# Residue replacements in a minibinder against protein disulfide-isomerase

The target was protein disulfide-isomerase.

Target sequence: MRFLGILWSPEIIELTTQNFGTTIRSHRHLLVNFYSPKCKYCKQFEPEYEKVAYALRKREPPVPVAKINATVEGTIAAEQGIDRYPTVKLFKTTIAIRYDGPKDATHLLQWLEKRIPN

Starting binder sequence: NKKRLLFMILNAAGVLEYDTDLDEEAVNEIPNLSPEQKARVRAIIKKYKGKNLRDDAVHRALRRELRALVAEFMAQ

Here is the predicted structure of the unmutated complex.
């Protein structure tokens, strides 16, 4: 993992049963990655997701970025209708929008720009 | 509910990871299914063992069959 010049650790929130509801409600926009630690595509996506987190942190206001281990948080994953890993959703207060595009930073950021107005 | 049962099946059998060997026997541990219902789920999963789950069409077909079966179970 390359060390970024302005980041010592990108802030990606780990969601659990304890903080899922409050974190969703505390932000106008929250990007969430539902993942499995044993999933090969999830591991390949990690550095791309970190790039997205870095870019969203630089916005005004910053857009928080989170992840949730769906194999541990099965009740949340089931309620959210997760049927493959990784699954990325943008939470906008009362709704969640699933990202169905390529799992890379460029496409995900382009998708987000259309859905998070300045 | 239907979403929870479907997730339990997908997660137990290894469907969600794409790239793991499917495990139809893990279905036996799912609560609130009859032995007959478990056998039907195992049969669908077994049909897809050895297929390339990285192919989106294959993965969608498996999920579609399991979703339909769960809907049938919940309608009983």
């Amino acid at each position: 993992m390359r060390f970024l010049g302005i980041l010592w650790s990108p802030e990606i929130i780990e969601l659990t049963t304890q903080n899922f509801g409050t974190t969703i409600r505390s932000h106008r926009h929250l990007l969430v990655n539902f993942y499995s630690p044993k999933c090969k595509y999830c591991k390949q996506f990690e550095p791309e997701y970190e790039k997205v987190a870095y870019a969203l942190r630089k916005r005004e206001p910053p857009v928080p970025v989170a992840k949730i281990n769906a194999t541990v948080e099965g009740t949340i994953a089931a309620e959210q209708g997760i049927d493959r890993y990784p699954t990325v959703k943008l939470f906008k207060t009362t709704i969640a929008i699933r990202y169905d595009g390529p799992k890379d930073a460029t496409h995900l950021l382009q998708w987000l720009e259309k859905r998070i107005p300045n | 509910n239907k979403k929870r049962l479907l997730f339990m099946i997908l997660n137990a059998a290894g469907v969600l990871e794409y790239d793991t060997d499917l495990d139809e026997e893990a279905v036996n541990e799912i609560p609130n299914l009859s032995p007959e219902q478990k056998a039907r789920v195992r049969a669908i999963i077994k049909k897809y063992k050895g297929k390339n789950l990285r192919d989106d069409a294959v993965h969608r077909a498996l999920r579609r069959e399991l979703r339909a079966l769960v809907a049938e179970f919940m309608a009983q």

All structures and outcomes described here came from computation, and no affinity was measured.

## L16A

The binder replacement L16A was far superior to the starting design by the score and became the reference. In its loop, L16 had rested against target D83, R84 and Y85. Alanine kept only the Y85 contact, including the backbone-to-backbone hydrogen bond. Elsewhere, binder R4, N11 and R63 gained contacts with target G74, Y85 and R84, respectively, suggesting that a compact side chain let the binder settle better.

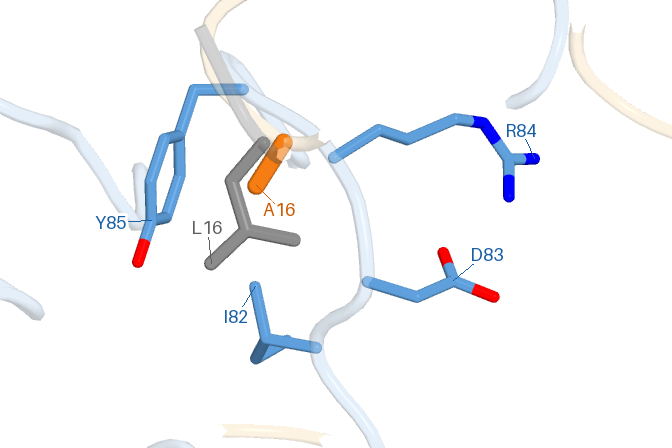
L16A beside target D83, R84 and Y85, with the old side chain gray, the new one orange and target residues blue. Throughout, dashed lines are the polar contacts of just the one model drawn; the discussion ignores those that don't recur across predictions.

## A16D and E17I

With A16D and E17I, the binder was much less likely to bind than the reference, by the model. Binder E17 had hydrogen-bonded to target S36 and lain against K38, C39 and Y85. The variant could not be placed reliably. Losing that bond or bringing an acid near target D83 may have contributed.

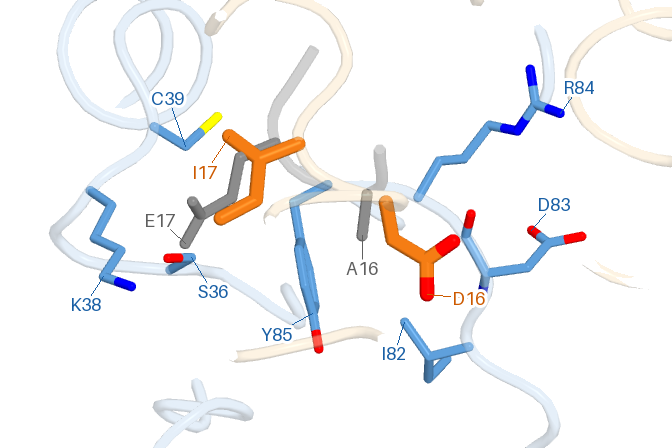
A16D and E17I with target S36, K38, C39, D83 and Y85.

## L10R and E17V

The pair L10R and E17V was far inferior by the score. L10, in the binder's first helix, had touched target D83. Although arginine could in principle pair with that acid, no dependable binding arrangement emerged. Its effect could not be separated from that of valine, which lacked glutamate's hydrogen-bonding group.

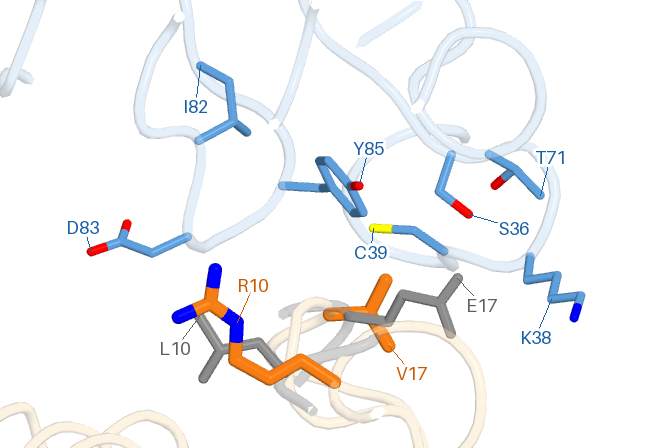
L10R and E17V with target S36, C39, D83 and Y85.

## R54F and R63Y

By the model, R54F with R63Y made binding less likely. Binder loop position 54 still contacted target Y41. In the fourth helix, Y63 stayed against target D83 but lost arginine's salt bridge, and binder R67 lost its bridge to D83 too. New bonds from binder D56 to target R84 and binder H59 to target D83 apparently did not compensate.

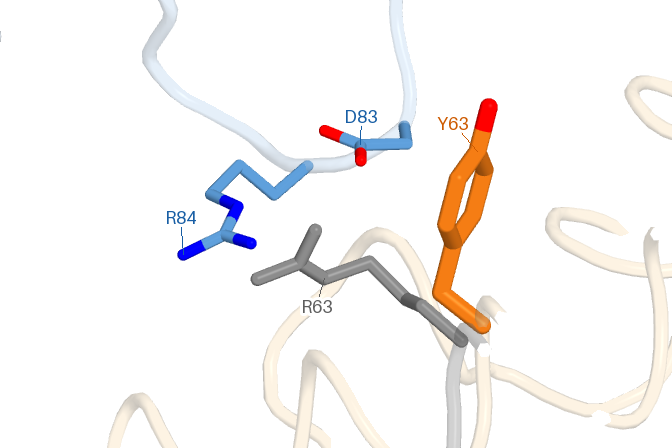
R63Y beside target D83 and R84.

## R4K and R67M

The variant carrying R4K and R67M scored as far inferior. In the binder's first helix, R4 had hydrogen-bonded to the backbone of target G74, whereas lysine only grazed T75 and A78. In the fourth helix, methionine gave up the salt bridge to target D83. Either loss may have mattered, despite new contacts from binder D56 and H59.

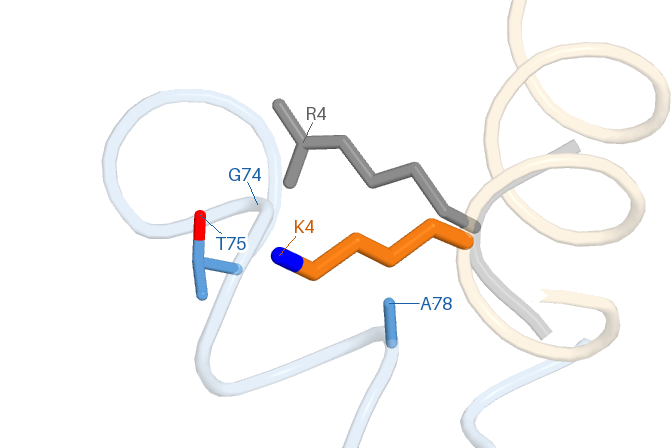
R4K near target G74, T75 and A78.

## L10P and E17D

Binding was much less likely, by the model, after L10P and E17D. The original residues had contacted target D83 and the S36 region, respectively, but the variant's placement was uncertain. Proline may have distorted the first helix, and the shorter aspartate may not have reached target S36.

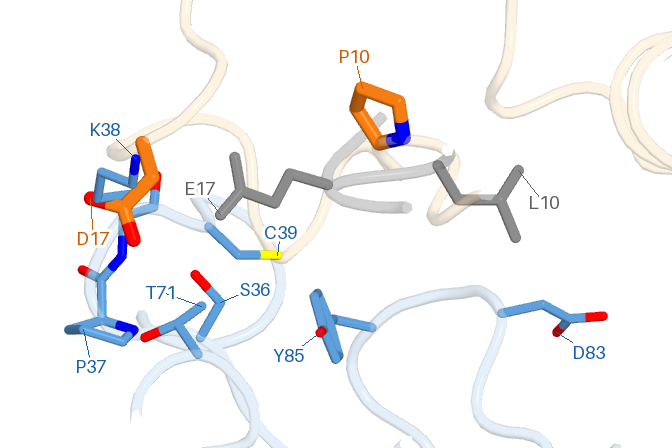
L10P and E17D laid onto the earlier design's pose, near target S36, C39, D83 and Y85.

## F7Q

F7Q alone was far inferior by the score. From the binder's first helix, F7 had covered G74, A77 and A78 on a target helix. Glutamine left no trustworthy pose, suggesting that these small residues formed a surface suited to a broad, nonpolar ring.

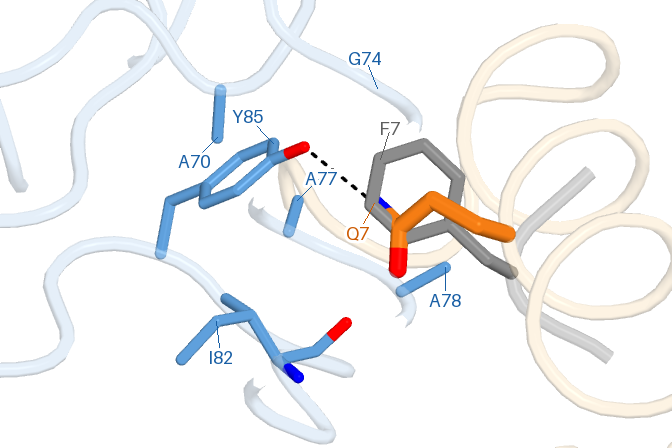
F7Q facing target G74, A77 and A78.

## F7K

The model rated F7K much less likely to bind. With the ring removed from target G74, A77 and A78, the binder again had no well-defined position. A flexible, charged side chain was probably a poor match for this nonpolar patch.

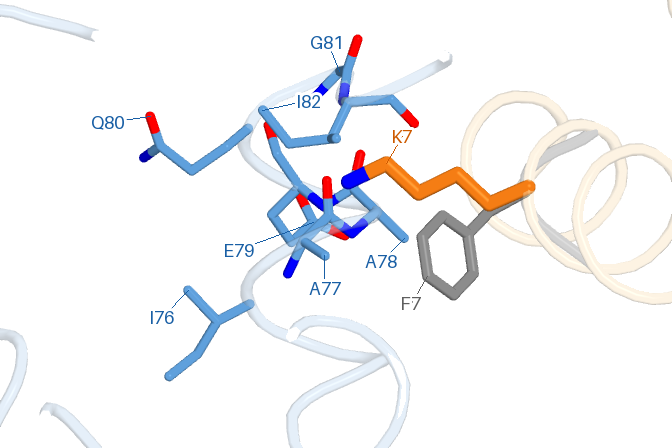
F7K superimposed on the earlier design's pose, near target A77, A78 and I82.

## F7Y and Y18H

Together, F7Y and Y18H were far inferior by the score. Y7 preserved the ring's contacts and added hydrogen bonds to target Y85 and the A70 backbone. In the binder loop, H18 still touched target Y41 and R84. However, binder R4, N11 and R63 lost the contacts gained with L16A, so the new bonds may have come at the expense of the wider fit.

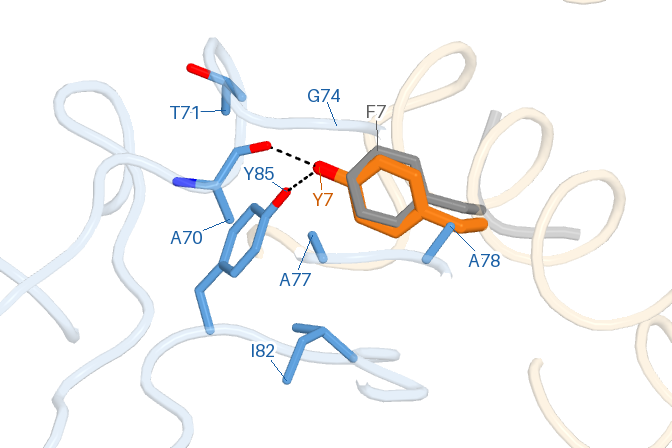
F7Y among target A70, G74, A77, A78 and Y85.

## N11R and E17Q

Introducing N11R and E17Q left the binder much less likely to bind, by the model. N11, in the first helix, had hydrogen-bonded to target Y85, and binder E17 to target S36. No reliable complex was obtained, leaving arginine's bulk and the lost negative charge as possible causes.

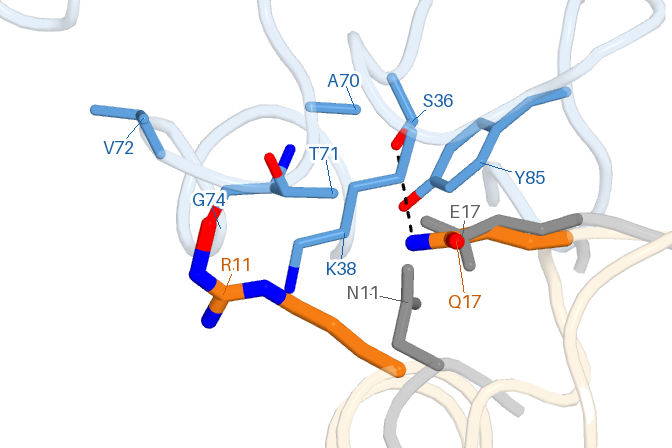
N11R and E17Q with target S36, K38, T71 and Y85.

## Y18F and R63Q

By the score, Y18F with R63Q was far inferior. F18 remained against target Y41 and R84, while Q63 traded the salt bridge with target D83 for a hydrogen bond to its backbone and lost contact with R84. Binder D19 gained contacts with target C39 and K40. These mixed changes did not readily explain so large a decline.

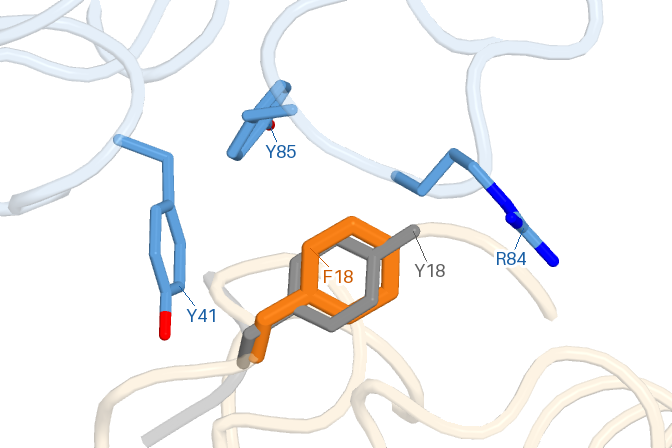
Y18F beside target Y41, R84 and Y85.

## E17G

The single replacement E17G made binding much less likely, by the model. Glycine removed the side chain that had met target S36, K38, C39 and Y85, and the pose became uncertain. Lost contacts, greater loop flexibility or both could have been responsible.

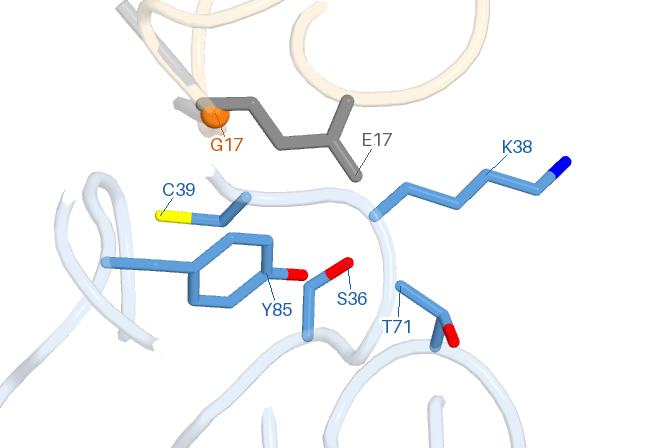
E17G with target S36, K38, C39 and Y85.

## N11F and E17M

N11F combined with E17M was far inferior by the score. Nonpolar side chains replaced the hydrogen-bonding partners of target Y85 and S36, and the binder could not be positioned with confidence. Neither replacement's share of the effect was isolated.

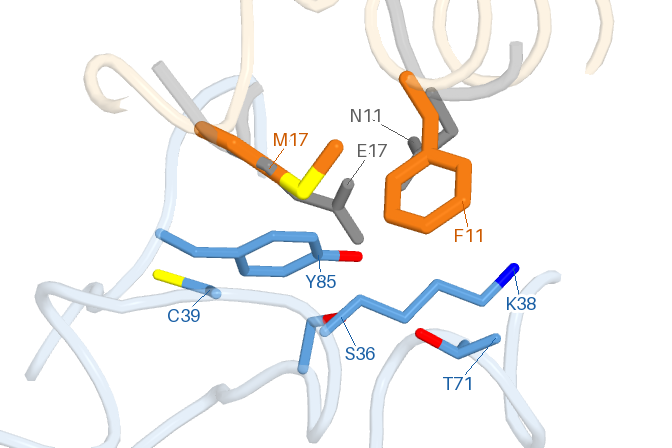
N11F and E17M near target S36, C39, T71 and Y85.

## A16L and E17A

A variant with A16L and E17A was less likely to bind, by the model. The restored leucine touched target D83 and kept the backbone bond to Y85, while A17 reached only target C39. The pose shifted, and binder R4, L10 and Y18 lost contacts, although Y18 and R63 gained hydrogen bonds. Because leucine had already been unfavorable at position 16, the decline could not be assigned to E17A.

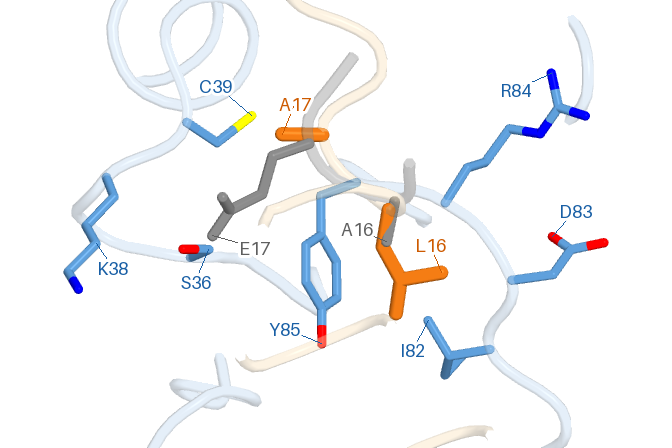
A16L and E17A with target S36, C39, D83 and Y85.

## Y18E and L33I

Y18E with L33I was superior by the score, and both joined L16A in the reference. E18 stayed against target Y41 and formed a salt bridge with target R84, as binder D56 now also did. Binder loop position 33 made no consistent target contact before or after. Charge pairing with R84 was therefore a plausible explanation, though Y18E was not tested alone.

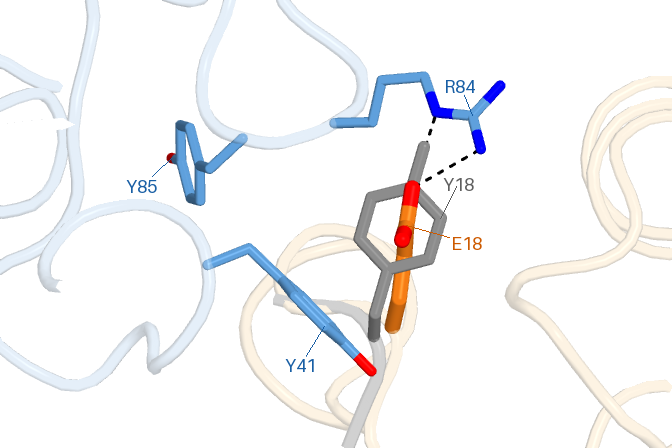
Y18E beside target Y41, R84 and Y85.

## A16P and R63I

Adding A16P and R63I made the binder more likely to bind, by the model, and this variant became the reference. P16 kept the backbone bond to target Y85 and also met D83 and R84. I63 still touched target D83, giving up the salt bridge but removing a positive charge near target R84.

Binder N11 moved from target Y85 to the T71 backbone, binder D19 bonded to the backbone of target K40, and binder K3 lost its bond to target E79. A stiffer loop, reduced repulsion or both may have helped.

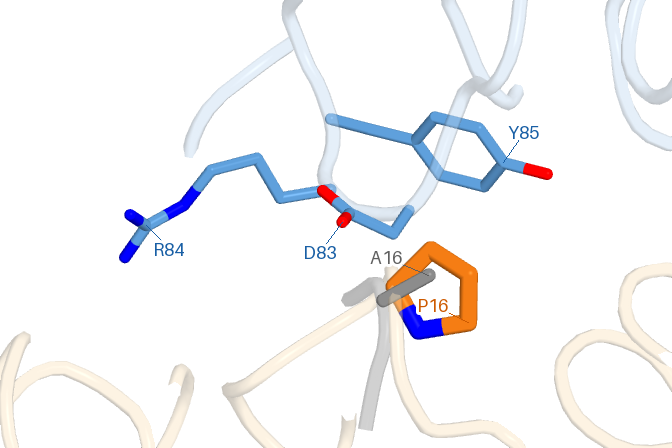
A16P next to target D83, R84 and Y85.

## N11I and E18I

Against this reference, N11I with E18I was inferior by the score. I11 lost the hydrogen bond to target T71 and only brushed Y85. I18 contacted target Y41 instead of forming a salt bridge with R84. These polar losses probably outweighed the renewed contact between binder K3 and target E79.

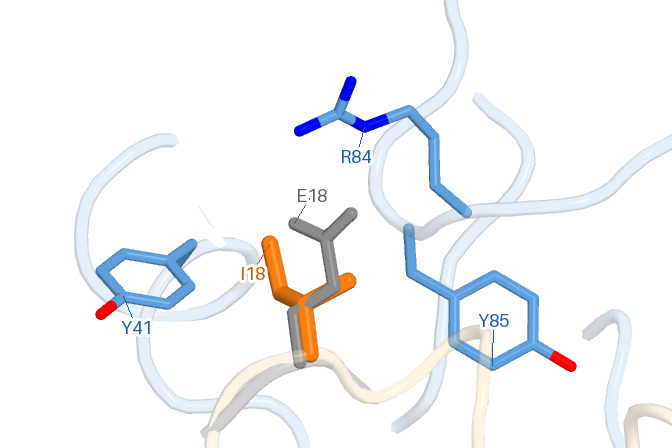
E18I beside target Y41, R84 and Y85.

## The design carrying L16P, Y18E, L33I and R63I

The best design overall carried L16P, Y18E, L33I and R63I, and was far superior to the start by the score.

Final binder sequence: NKKRLLFMILNAAGVPEEDTDLDEEAVNEIPNISPEQKARVRAIIKKYKGKNLRDDAVHRALIRELRALVAEFMAQ

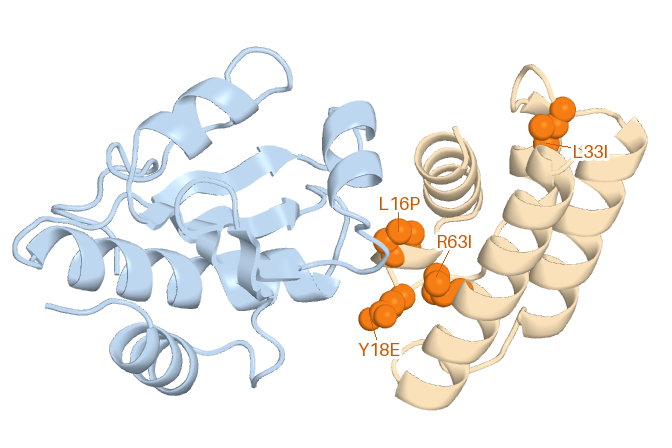
The final complex, with the target pale blue, the binder pale orange and side chains that differ from the start as orange spheres.

The predictions favored phenylalanine at binder position 7, over target G74, A77 and A78. Along the same helix, they favored keeping R4 and N11 as hydrogen-bonding partners and L10 against target D83, though these were only changed in pairs.

In the binder loop, they favored compact alanine or proline at 16, with its backbone bonded to target Y85, and glutamates at 17 and 18, facing target S36 and R84. Binder D56 supplied another acid for R84. Isoleucine was acceptable at binder position 63 alongside P16, so a salt bridge to target D83 was not essential.

The clearest things to avoid, by the model, were glutamine or lysine at 7, leucine at 16 and glycine at 17. Every pair that replaced E17 also fared worse, as did pairs placing histidine, phenylalanine or isoleucine at 18.